The target was a bacterial cysteine-rich CWC protein, possibly a single domain of it: MTTDQKTDNQRVPRDFSARSEEEQQLFLTDTWCDHCQQLGLGMREPEEYELFGMVFIEGRCCQCGEPVLTELTEDDFDDE

The starting design was an 85-residue minibinder with three helices: SAADMRLVHAAVRLLRRNHRRMKRLFRQGRVREVRRIHRRIAKRILRRASRGQRRRVRHILRQVMRNHPARVVRDVAADIAAENQ

All structures and binding outcomes described here were predicted by a model, not measured.

Residues below belong to the binder unless marked as the target's. In the starting pose, M5 and V8 of helix 1 joined I60, V64 and N67 of helix 3 around target W32, on a strand. Helices 2 and 3 surrounded target F77, in a loop. Farther along helix 3, A70, V73, V76 and A77 covered a nonpolar patch formed by target L51, F52, M54, F56 and L69. R16, R35 and R74 made salt bridges to target D34, E71 and E58, respectively. This design was the first baseline, and each mutant was built on the baseline current at the time.

## Mutant 1: R66→Y

With R66→Y, predicted binding came out far weaker than for the baseline. On helix 3, R66 had rested against target T70 and made two kinds of hydrogen bond to the backbone of target E71. Tyrosine kept the packing and reached target T73, but retained only the backbone-to-backbone bond. A neutral ring may have suited this acidic stretch less well than a flexible cation. The edit was dropped.

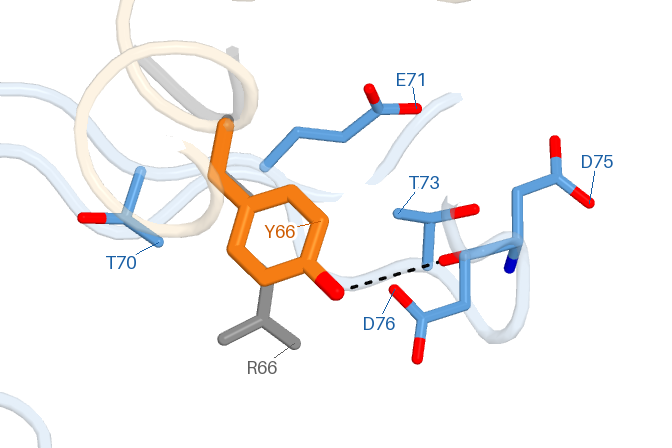
R66→Y beside target T70, E71 and T73, with the old side chain gray, the new one orange and target residues blue. Each close-up shows one of several predicted models, with close polar atoms joined by dashes; the text goes by what most predictions agree on, which may be fewer bonds.

## Mutant 2: R35→E + R62→Q

Given R35→E + R62→Q, the model expected greatly diminished binding. R35 on helix 2 had paired with target E71, and R62 on helix 3 had lain against target F77. The mutant could not be placed reliably, so its contacts were unknown. Repulsion between E35 and target E71 was plausible, but neither edit could be blamed alone. Both were discarded.

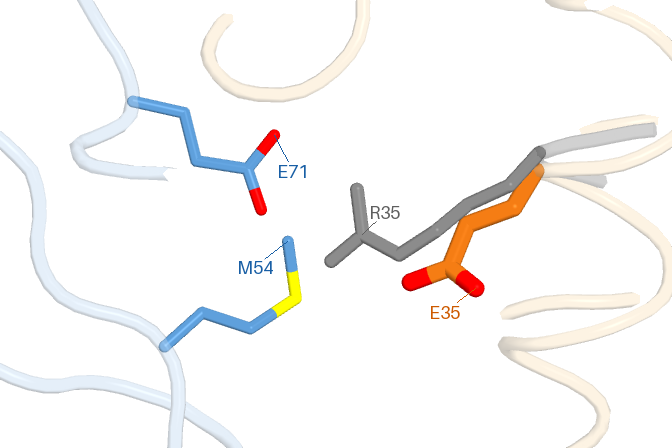
R35→E with target M54 and E71.

## Mutant 3: R58→F + R62→K

When R58→F + R62→K was applied, binding was predicted to weaken. Both helix 3 arginines had flanked target F77. F58 kept that contact and added target D78, while K62 shifted to target D76. H59 also lost its hydrogen bond to target D30. Either an aromatic ring beside an acid or less cover for target F77 could have been costly. The baseline stood.

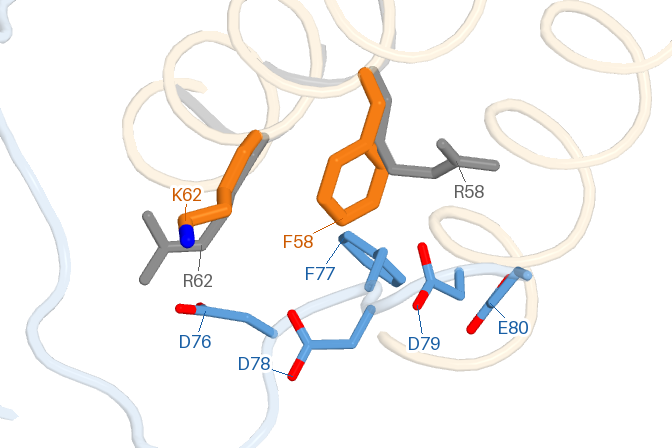
R58→F + R62→K with target D76, F77 and D78.

## Mutant 4: R74→V

R74→V appeared to improve binding in the model. On helix 3, arginine had formed a salt bridge with target E58 but sat close to the like charge of target R11. Valine gave up both and stayed against target L69. Elsewhere, V31 met target M54, and R62 gained salt bridges to target D76 and D78. Relief from repulsion may have outweighed the lost ion pair. This mutant became the baseline.

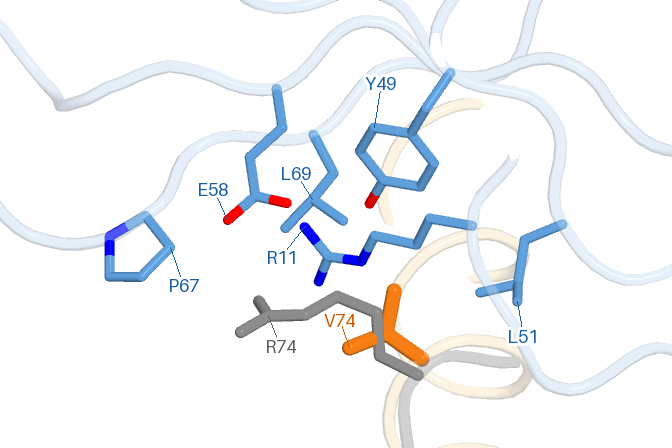
R74→V with target R11, E58 and L69.

## Mutant 5: K43→R

K43→R was worth a look, because it left predicted binding about where it was. On helix 2, lysine had only grazed target F77, and arginine only grazed target D78, which R58 stopped packing against. Exchanging one cation for another at the rim probably mattered little. The edit was set aside.

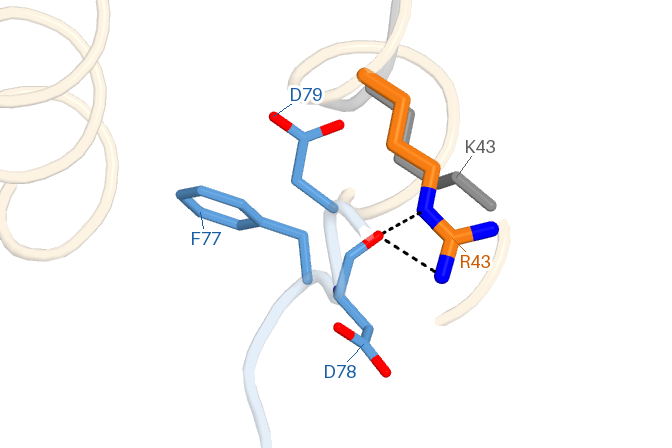
K43→R with target F77, D78 and D79.

## Mutant 6: R54→A + M65→E

With R54→A + M65→E, computed binding came out far weaker than for the baseline. Both sites lay on helix 3. Position 54 had no lasting contact before or after, whereas M65 had packed against target F77 and glutamate did not. A42 also left target F77, M5 left target W32, and R58 lost its packing against target D78. An acid in a nonpolar pocket was a likely cause, although the edits were not separated. Neither was kept.

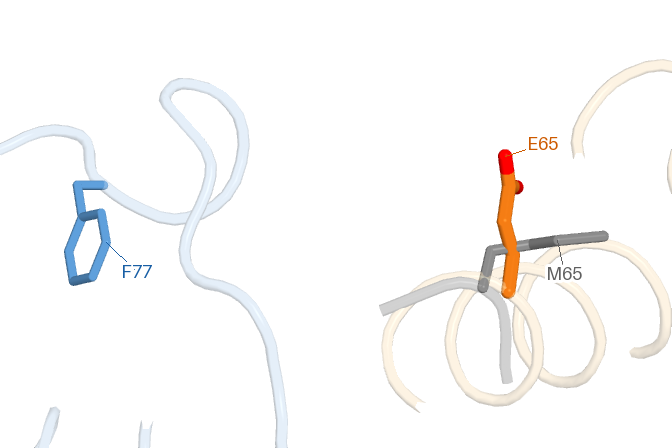
M65→E with target F77.

## Mutant 7: K43→M + V64→F

Given K43→M + V64→F, the model expected sharply diminished binding. M43 settled against target F77, which lysine had only brushed. F64 touched target W32 as valine had, but I60 lost its contact there. The larger ring may have crowded its helix 3 neighbor, though the lost charge at 43 could also have contributed. The baseline was retained.

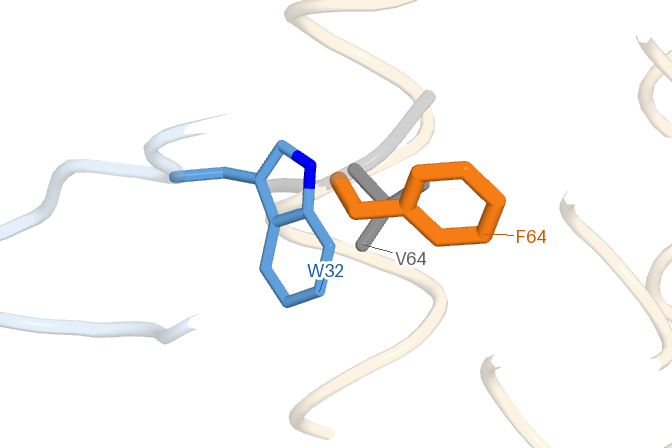
V64→F with target W32.

## Mutant 8: N67→H

When N67→H was applied, binding was expected to strengthen. Histidine preserved both roles of this helix 3 asparagine, packing against target W32 and hydrogen bonding to the backbone of target L69, and it also reached target D34. Its polar ring seemed to offer more surface without sacrificing the bond. H67 joined V74 in the baseline.

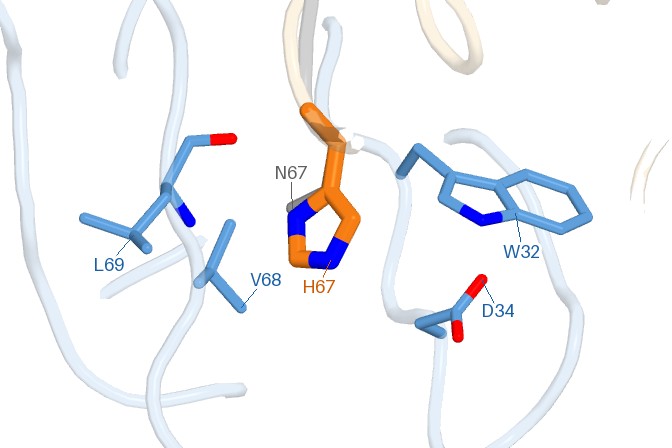
N67→H with target W32, D34 and L69.

## Mutant 9: A42→F

A42→F appeared to impair modelled binding. On helix 2, alanine had touched target F77, and phenylalanine extended to target D78 as well. New polar contacts formed, including a salt bridge from R39 to target D75, but R35 lost its bridge to that acid, L46 left target F77 and H9 left target Q37. The added bulk probably disturbed an already filled pocket. Alanine stayed.

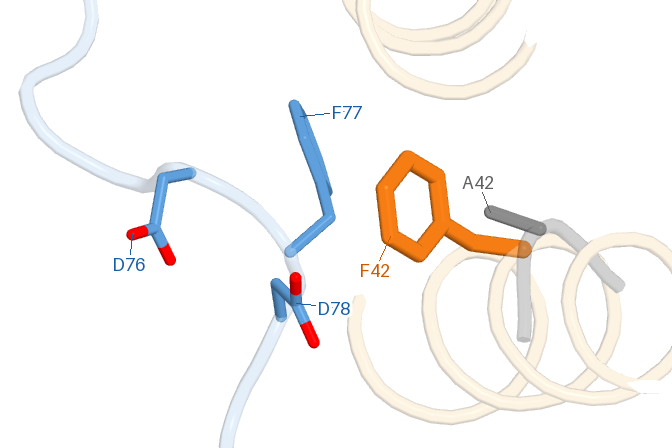
A42→F with target D76, F77 and D78.

## Mutant 10: V12→I

V12→I merited a look, because one extra carbon impaired predicted binding. On helix 1, valine had lightly touched target W32, D34 and Q37. Isoleucine packed against target W32, but V8 lost that contact, H9 left target Q37, and R16 lost its hydrogen bond to the backbone of target D34. The larger residue may have nudged the helix away. It was not kept.

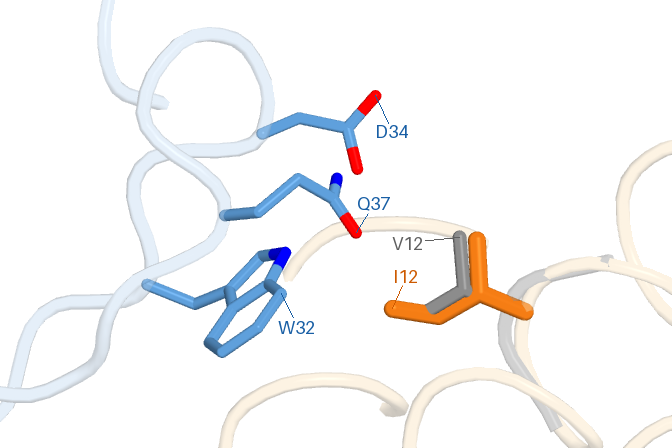
V12→I with target W32, D34 and Q37.

## Mutant 11: R66→S

With R66→S, predicted binding came out weaker than for the baseline. Serine kept the contact with target T70 and the backbone pairing with target E71, and added another hydrogen bond to that backbone. Elsewhere, H9 left target Q37 and Q63 lost its bond to target D30. The local contacts did not explain the decline, but tyrosine and serine had both removed a positive charge near target acids, a possible common cause. R66 remained.

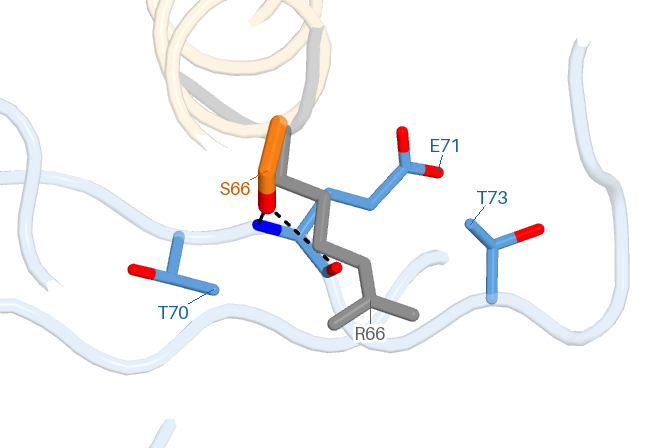
R66→S with target T70, E71 and T73.

## Mutant 12: H59→F

Given H59→F, the model expected diminished binding. In this baseline, the helix 3 histidine only skimmed target D30 and L39. Phenylalanine packed against target L39, while Q63 lost its hydrogen bond to target D30. That aspartate may have favored a polar neighbor over extra nonpolar surface. The edit was dropped.

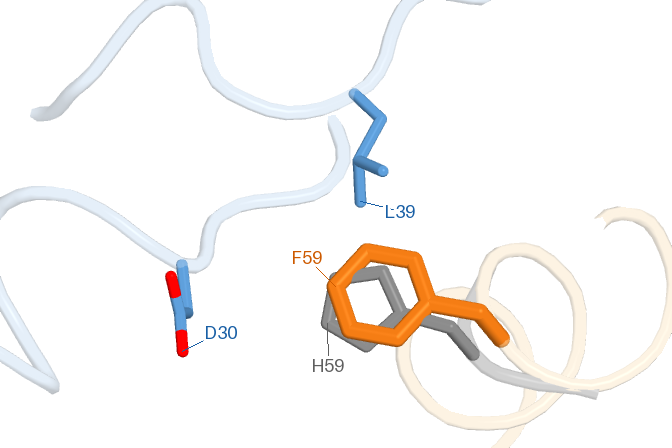
H59→F with target D30 and L39.

## Mutant 13: K43→R + P69→F

When K43→R + P69→F was applied, binding was predicted to strengthen. K43 had by then rested against target D78, while R43 made no lasting contact. On helix 3, P69 had scarcely reached target E71, whereas F69 packed against target M54 and E71. H59 replaced Q63 in bonding to target D30, and R66 traded its packing against target T70 for a bond to the backbone of target T73.

K43→R alone had changed little on an earlier baseline, which pointed to F69 as the likelier source of the gain. It may have extended the nonpolar interface, and removing proline may have eased the helix. Both edits entered the baseline.

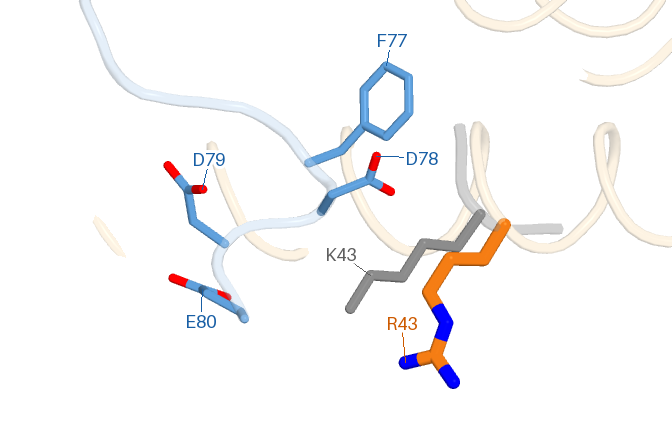
K43→R with target F77, D78, D79 and E80.

## Mutant 14: F26→W + V76→F

F26→W + V76→F appeared to have little effect on computed binding. W26 on helix 1 kept the contacts with target F52 and M54 and added a hydrogen bond to target Q5. F76 on helix 3 met target F52, as valine had. This edge seemed to tolerate larger rings without rewarding them, though opposing effects could have cancelled. Neither edit was adopted.

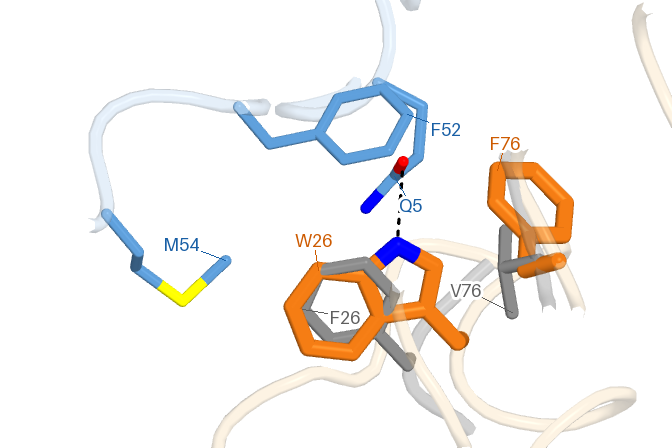
F26→W + V76→F with target Q5, F52 and M54.

## Mutant 15: A77→H

A77→H was worth noting, because a much larger side chain hardly moved predicted binding. On helix 3, histidine retained alanine's contacts with target L51 and F52 and bonded to the backbone of target N9. Losses elsewhere, including I60 against target L39, may have offset that gain. The baseline was unchanged.

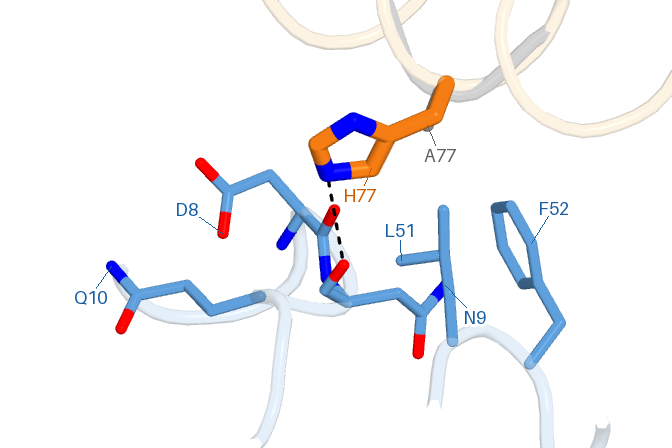
A77→H with target N9, L51 and F52.

## Mutant 16: E83→K

With E83→K, predicted binding came out about equal to the baseline. Near the end of helix 3, neither residue made a persistent contact with the target, which probably explained why reversing the charge did so little. E83 stayed.

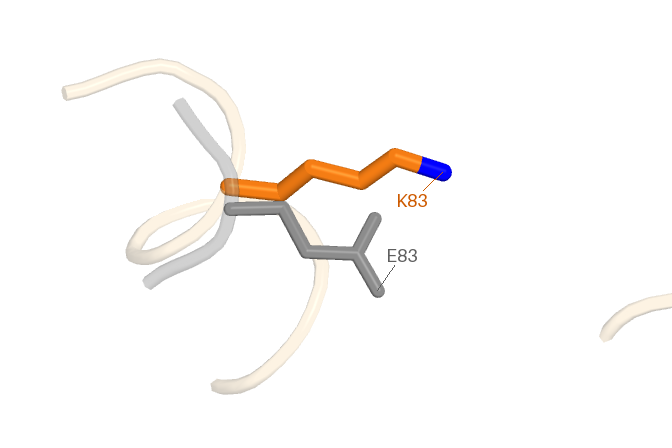
E83→K, with no target residue near enough to be drawn.

## Final design

The best design was mutant 13, which carried K43→R + N67→H + P69→F + R74→V: SAADMRLVHAAVRLLRRNHRRMKRLFRQGRVREVRRIHRRIARRILRRASRGQRRRVRHILRQVMRHHFARVVVDVAADIAAENQ

It was predicted to bind far better than the starting design, and its interface was modelled with confidence.

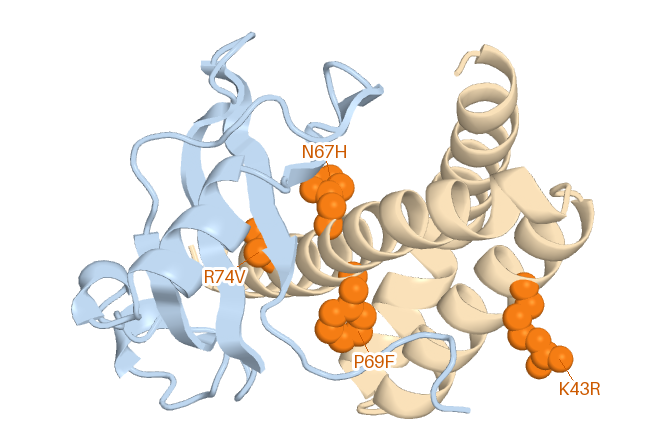
The final complex, with the target pale blue, the binder pale orange and side chains that differ from the start as orange spheres.

## What the predictions favored

The predictions favored close, uncrowded packing around two aromatic residues of the target. M5, V8, I60, V64 and H67 held target W32, with histidine also supplying a hydrogen bond to the target backbone. A42, L46, L61, M65 and nearby arginines enclosed target F77. Larger residues at 12 and 42 fared worse, and the pairs containing V64→F or M65→E fared far worse.

Along the patch of target L51, F52, M54, F56 and L69, the model favored nonpolar side chains: F26, F69, A70, V73, V74, V76 and A77. At 74, valine was preferred to a cation near target R11, even at the price of a salt bridge.

Toward the target's acids, the favored design kept arginines at 16, 35, 58, 62 and 66, and a polar histidine at 59. The predictions argued against removing positive charge beside the target's acidic stretch from E71 to D78, placing a nonpolar ring next to target D30, or adding bulk that displaced neighboring contacts.